# Nanobody substitutions against a putative restriction endonuclease domain

The target is a putative restriction endonuclease domain-containing protein from Verrucomicrobiales.

Target sequence, possibly a single domain of that protein: MGIPKAICQHSIEKYYDLEEQAVSKSEFADDEIRSMAGASPDHCLITANLIGELGIRLKGKTCTPYDGNLRIKIPATGLVTYPDASVFCKKLEFDPKDKRQQTAINPTIVFEVLSKSTESYDRGKKAENYRQLESLKAYVLVSQTSPHIEIYERHGDGFWFLTEAKGLDQELPIKSLGLKLPLAEVYDRMKFGKQK

Starting nanobody, numbered sequentially along the chain: QVQLVESGGGLVQAGGSLRLSCAASGSNISTYAAGWYRQAPGKERELVAAILSNGKTGYADSVKGRFTISRDNAKNTVYLQMNSLKPEDTAVYYCNFNPFGVVPVSLSEYAYWGKGTPVTVSS

All structures and binding effects described here are computed predictions, and none has been measured.

## CDR3 and CDR2 at the target's strands and helical region

Round 1 substitutes G to L at position 101 in CDR3, and the nanobody is predicted to bind much more weakly. G101 only grazes the target's R131, and the leucine variant cannot be placed reliably on the target. Glycine may supply a backbone shape or a close fit that leucine cannot match. The starting sequence remains the working design.

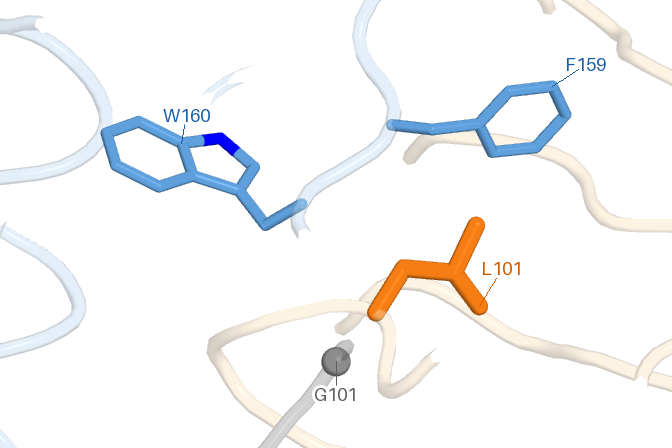
G to L at position 101 near target F159 and W160, with the old side chain in gray, the new one in orange and target residues in blue. Only one of the repeated predictions is pictured each time, with dashes for its possible hydrogen bonds; the description keeps to bonds found in a majority of the models.

In round 2, S to T at CDR3 position 108 is predicted to diminish binding. The serine makes light contact with target L162 and E164, while the threonine variant has no dependable pose. Threonine keeps the hydroxyl, so its extra methyl group may be the difficulty. S108 stays.

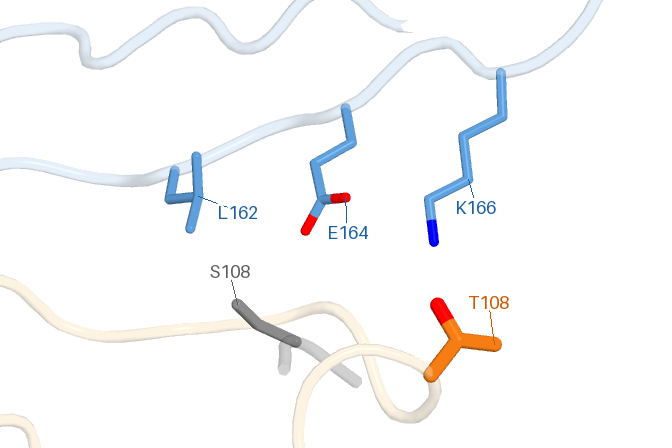
S to T at position 108, with the variant overlaid on the earlier design's pose beside target L162, E164 and K166.

Round 3 makes L to V at position 52 in CDR2, which is predicted to destabilize the complex. L52 rests against target G158 and F159, where a loop runs into a strand. Valine is also hydrophobic but may be too short to cover this surface, although the variant's placement is too uncertain to confirm that. Leucine is kept.

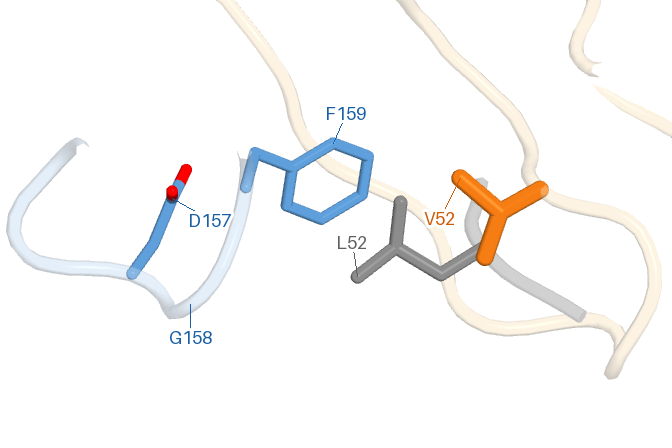
L to V at position 52, shown with target D157, G158 and F159.

With A to I at CDR2 position 50 in round 4, the nanobody is predicted to bind more weakly. The alanine's methyl group already meets target F159, so a larger, branched side chain could crowd the ring. No convincing pose emerges for the variant, and A50 remains.

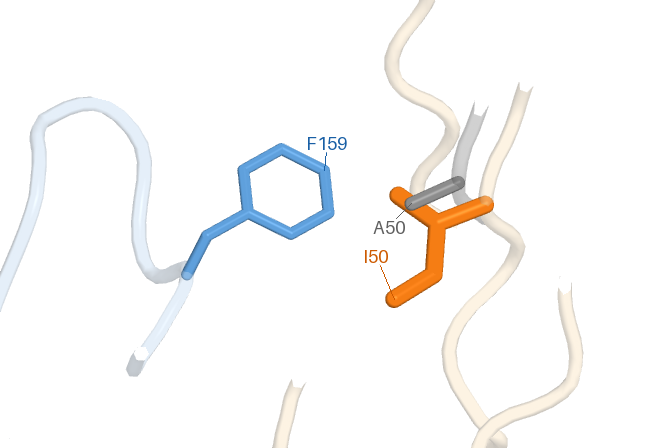
A to I at position 50 next to target F159.

Round 5, F to V at position 100 in CDR3, is predicted to diminish binding. F100 lies against R123 and G124 in a helical part of the target, and its backbone hydrogen-bonds to target R131. The valine variant has no reliable pose. One possibility is that a side chain branching right beside the backbone disturbs the loop shape behind that bond. The substitution is dropped.

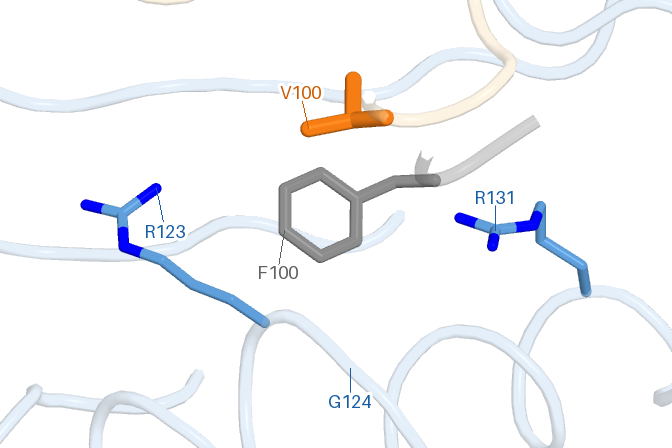
F to V at position 100 with target R123, G124 and R131.

For round 6, L to M at position 52 is predicted to destabilize the complex greatly. Leucine's fit against target G158 and F159 gives way to an uncertain binding arrangement. Methionine is similar in size and also nonpolar, but unbranched and more flexible, which suggests that shape matters here beyond hydrophobicity. L52 is retained.

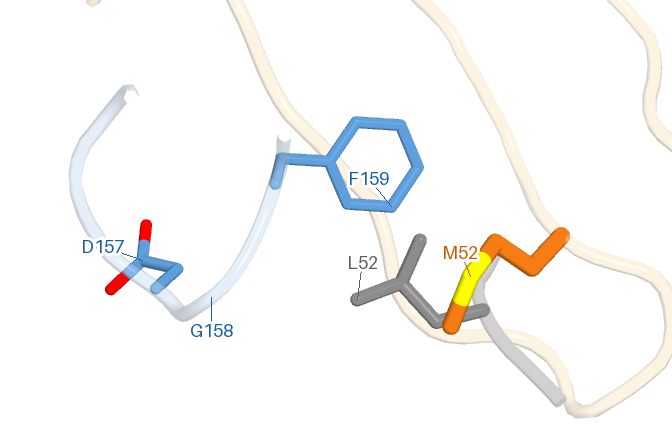
L to M at position 52 alongside target D157, G158 and F159.

## Position 110 near the target's R123 and E150

Round 7 substitutes Y to D at position 110 in CDR3, and the nanobody is predicted to bind more weakly. Y110 hydrogen-bonds to target R123 and lies against both R123 and E150. Aspartate might pair with the arginine, but it also brings negative charge toward the glutamate. That repulsion is a plausible cause, though there is no trustworthy pose to check it against. The working design is unchanged.

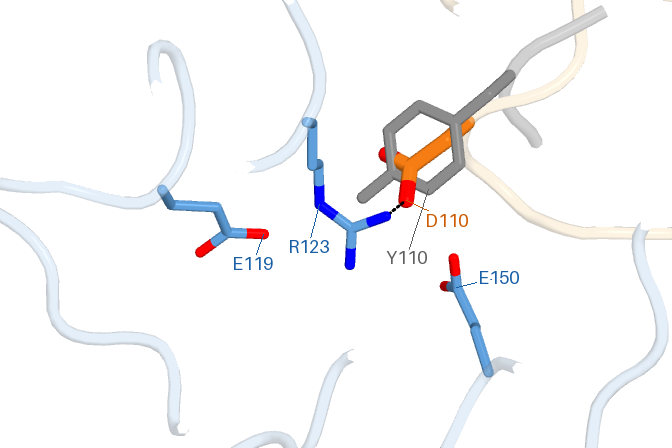
Y to D at position 110 among target E119, R123 and E150.

In round 8, Y to L at position 110 is predicted to boost binding. Leucine gives up the tyrosine's hydrogen bond to target R123 and its contact with E150, but stays against R123 and reaches target L162. Nonpolar contact with that leucine and the arginine's carbon chain may offset the loss, and the tyrosine's hydrogen bond appears dispensable. L110 enters the working design.

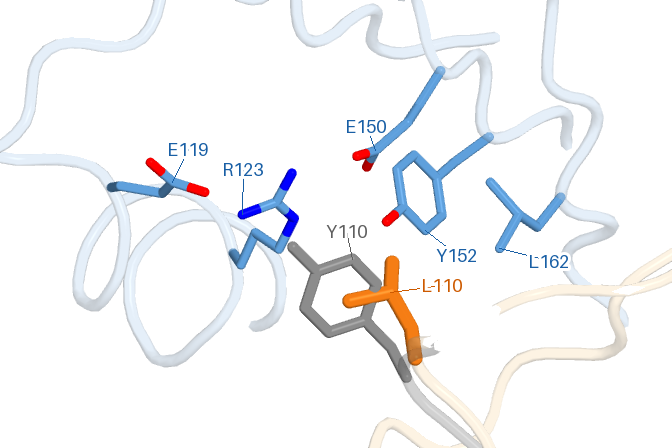
Y to L at position 110, drawn with target E119, R123, E150, Y152 and L162.

## CDR2 beside the target's F159

Round 9 brings T to R at position 57 in CDR2 and is predicted to leave binding about the same. Threonine and arginine each just brush target F159. The longer, charged side chain finds no new partner, which suggests that this position contributes little to the interface. T57 stays.

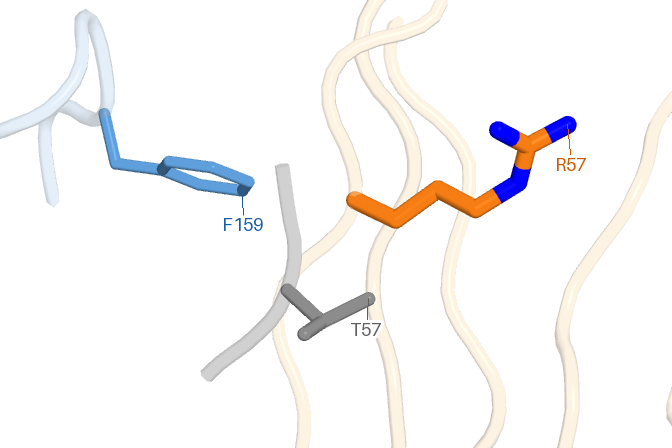
T to R at position 57 near target F159.

G to N at CDR2 position 58, in round 10, is predicted to stabilize the complex. Glycine makes only marginal contact with target F159, whereas asparagine settles against both F159 and F161. These aromatic side chains project from the same face of a strand, and the flat amide probably fills space beside them that glycine leaves empty. N58 is carried forward with L110.

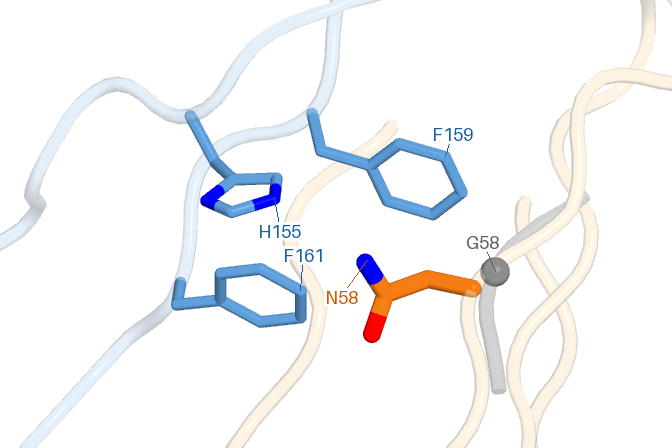
G to N at position 58 with target H155, F159 and F161.

## CDR3 and CDR2 around the target's Y152, F159 and R123

Round 11 substitutes L to Q at position 110, and the nanobody is predicted to bind more tightly. In the working design, which now includes N58, L110 sits against target E150. Glutamine instead forms a hydrogen bond to target Y152. A neutral amide seems well suited to this partly polar patch, since it can donate and accept hydrogen bonds without aspartate's charge. Q110 replaces L110 in the working design.

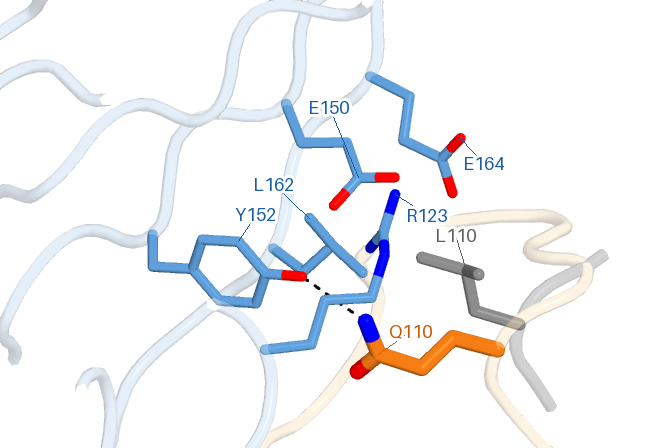
L to Q at position 110 amid target R123, E150, Y152, L162 and E164.

In round 12, V to S at CDR3 position 103 is predicted to diminish binding sharply. V103 nestles against target F159 and F161, while its backbone hydrogen-bonds to the backbones of target W160 and L162, as neighboring strands do in a sheet. The serine variant yields no credible pose. Being small, polar and less inclined to form a strand, serine may undermine both the packing and the backbone pairing. V103 is kept.

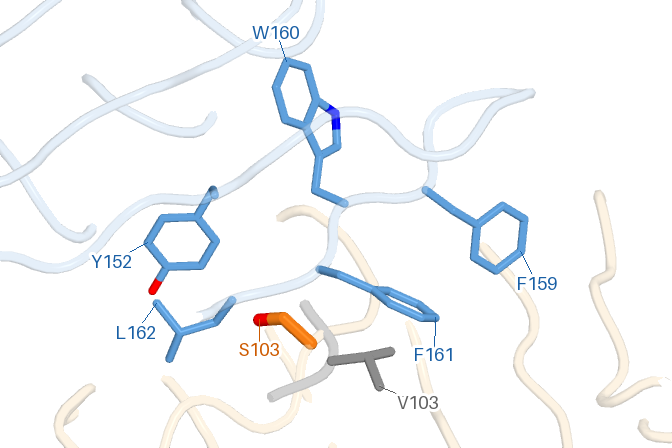
V to S at position 103, shown with target Y152, F159, W160, F161 and L162.

With L to K at position 52 in round 13, the nanobody is predicted to bind more weakly. Lysine preserves leucine's contacts with target G158 and F159 and adds a hydrogen bond to the G158 backbone, so the contacts alone do not explain the loss. The cost of restraining a flexible side chain and partly shielding its charge from water may exceed the bond's value. L52 remains.

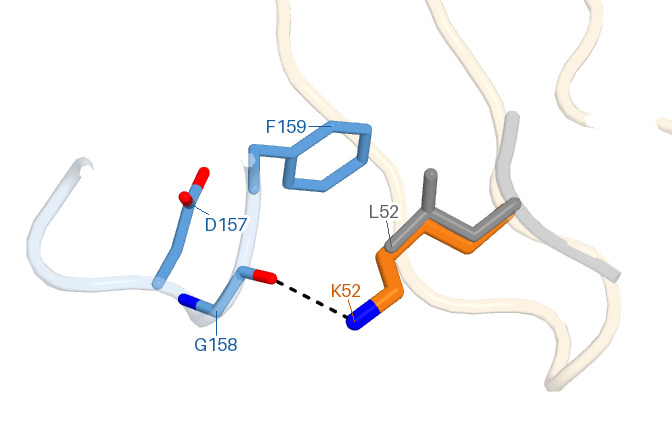
L to K at position 52 beside target D157, G158 and F159.

Round 14, F to S at position 100, is predicted to make little difference to binding. Serine loses the ring's contact with target R123 but keeps the backbone hydrogen bond to R131. Elsewhere, the nanobody's V102 gains contact with target L162, and its Q110 gains a hydrogen bond to target E150, which may compensate. The ring therefore seems unnecessary in this design. Valine's earlier loss could reflect its branching, although it was tried before positions 58 and 110 changed. The working design keeps F100.

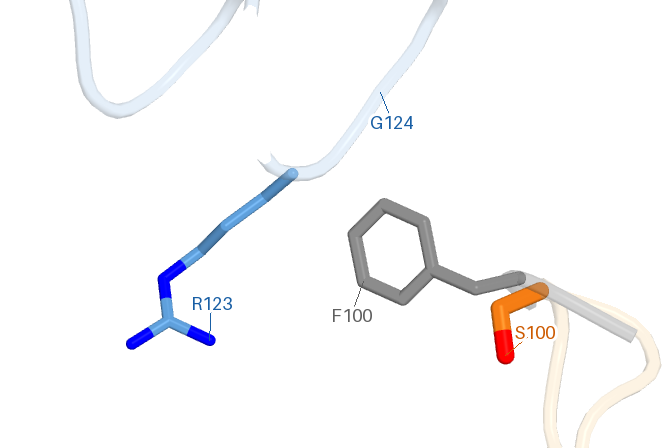
F to S at position 100 near target R123 and G124.

In round 15, L to F at position 52 is predicted to destabilize the complex severely. Where leucine fits against target G158 and F159, the phenylalanine variant has no well-defined placement, and its rigid ring may be too bulky. Valine, methionine, lysine and phenylalanine all fall short, which points to a preference for leucine's particular length and branching. Leucine stays.

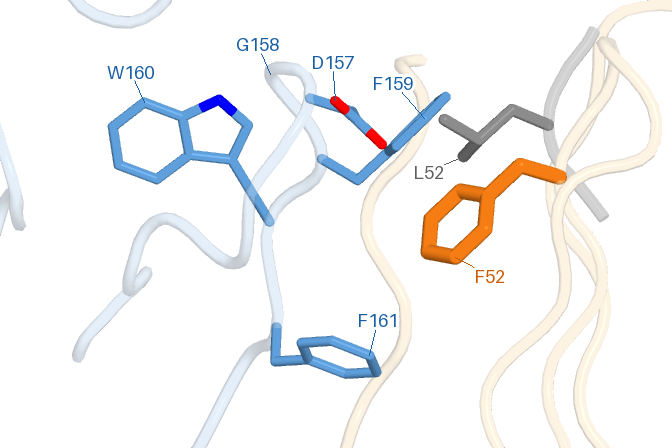
L to F at position 52 with target D157, G158, F159, W160 and F161.

Round 16 substitutes V to I at position 103, and binding is predicted to be essentially unchanged. Isoleucine reproduces valine's contacts with target F159 and F161 and its backbone pairing with W160 and L162. Unlike serine, both residues are hydrophobic and branched next to the backbone, which probably suits this strand-like segment. V103 is retained.

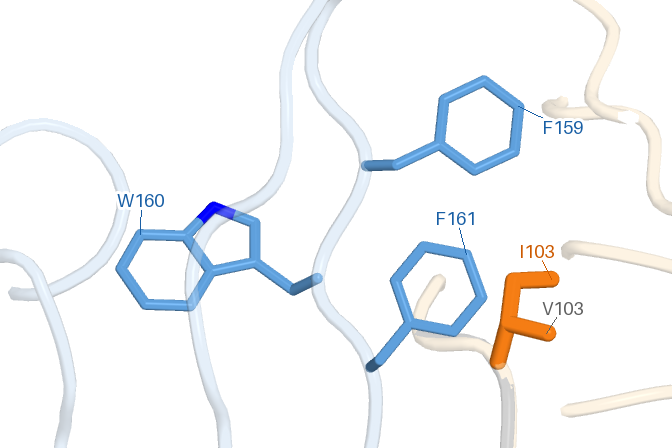
V to I at position 103 against target F159, W160 and F161.

## The interface as a whole

The best design carries G to N at position 58 and Y to Q at position 110, the latter reached by way of leucine. It is predicted to bind much more tightly than the starting nanobody, and its interface is modelled with confidence.

Final sequence: QVQLVESGGGLVQAGGSLRLSCAASGSNISTYAAGWYRQAPGKERELVAAILSNGKTNYADSVKGRFTISRDNAKNTVYLQMNSLKPEDTAVYYCNFNPFGVVPVSLSEQAYWGKGTPVTVSS

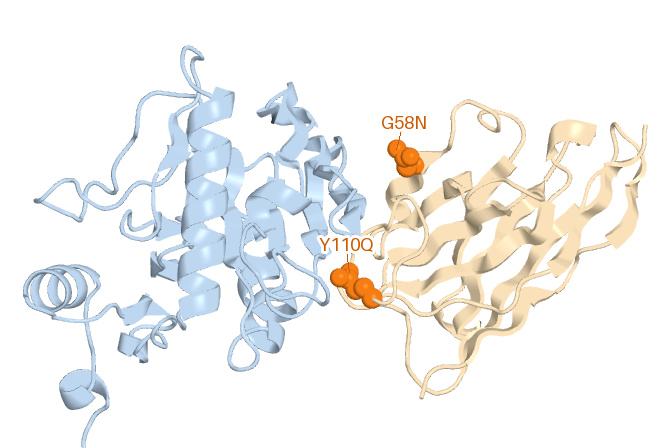
The whole final complex, with the target in pale blue, the nanobody in pale orange and the side chains that differ from the start as orange spheres.

The predictions favor a binder built around the target strand from F159 to E164. The nanobody's V103 and V105 pair with its backbone and, with framework L47 and CDR2 residues L52 and N58, cover its F159 and F161 rings. Position 103 suits a branched hydrophobic residue, either valine or isoleucine. Position 52 favors leucine, and position 58 favors asparagine over glycine.

Around that core, the nanobody's V102 contacts target R131, Y152 and W160, its K56 meets target D157, and its S108 hydrogen-bonds to target E164. Position 110 does best with a neutral glutamine that reaches target Y152. Position 100 supplies a backbone bond to target R131 with either phenylalanine or serine, and position 57 tolerates threonine or arginine.

The predictions argue against enlarging the small residues A50, G101 and S108, and against valine at 100, serine at 103 and aspartate at 110. They also disfavor every tested replacement for L52, even the one that adds a hydrogen bond.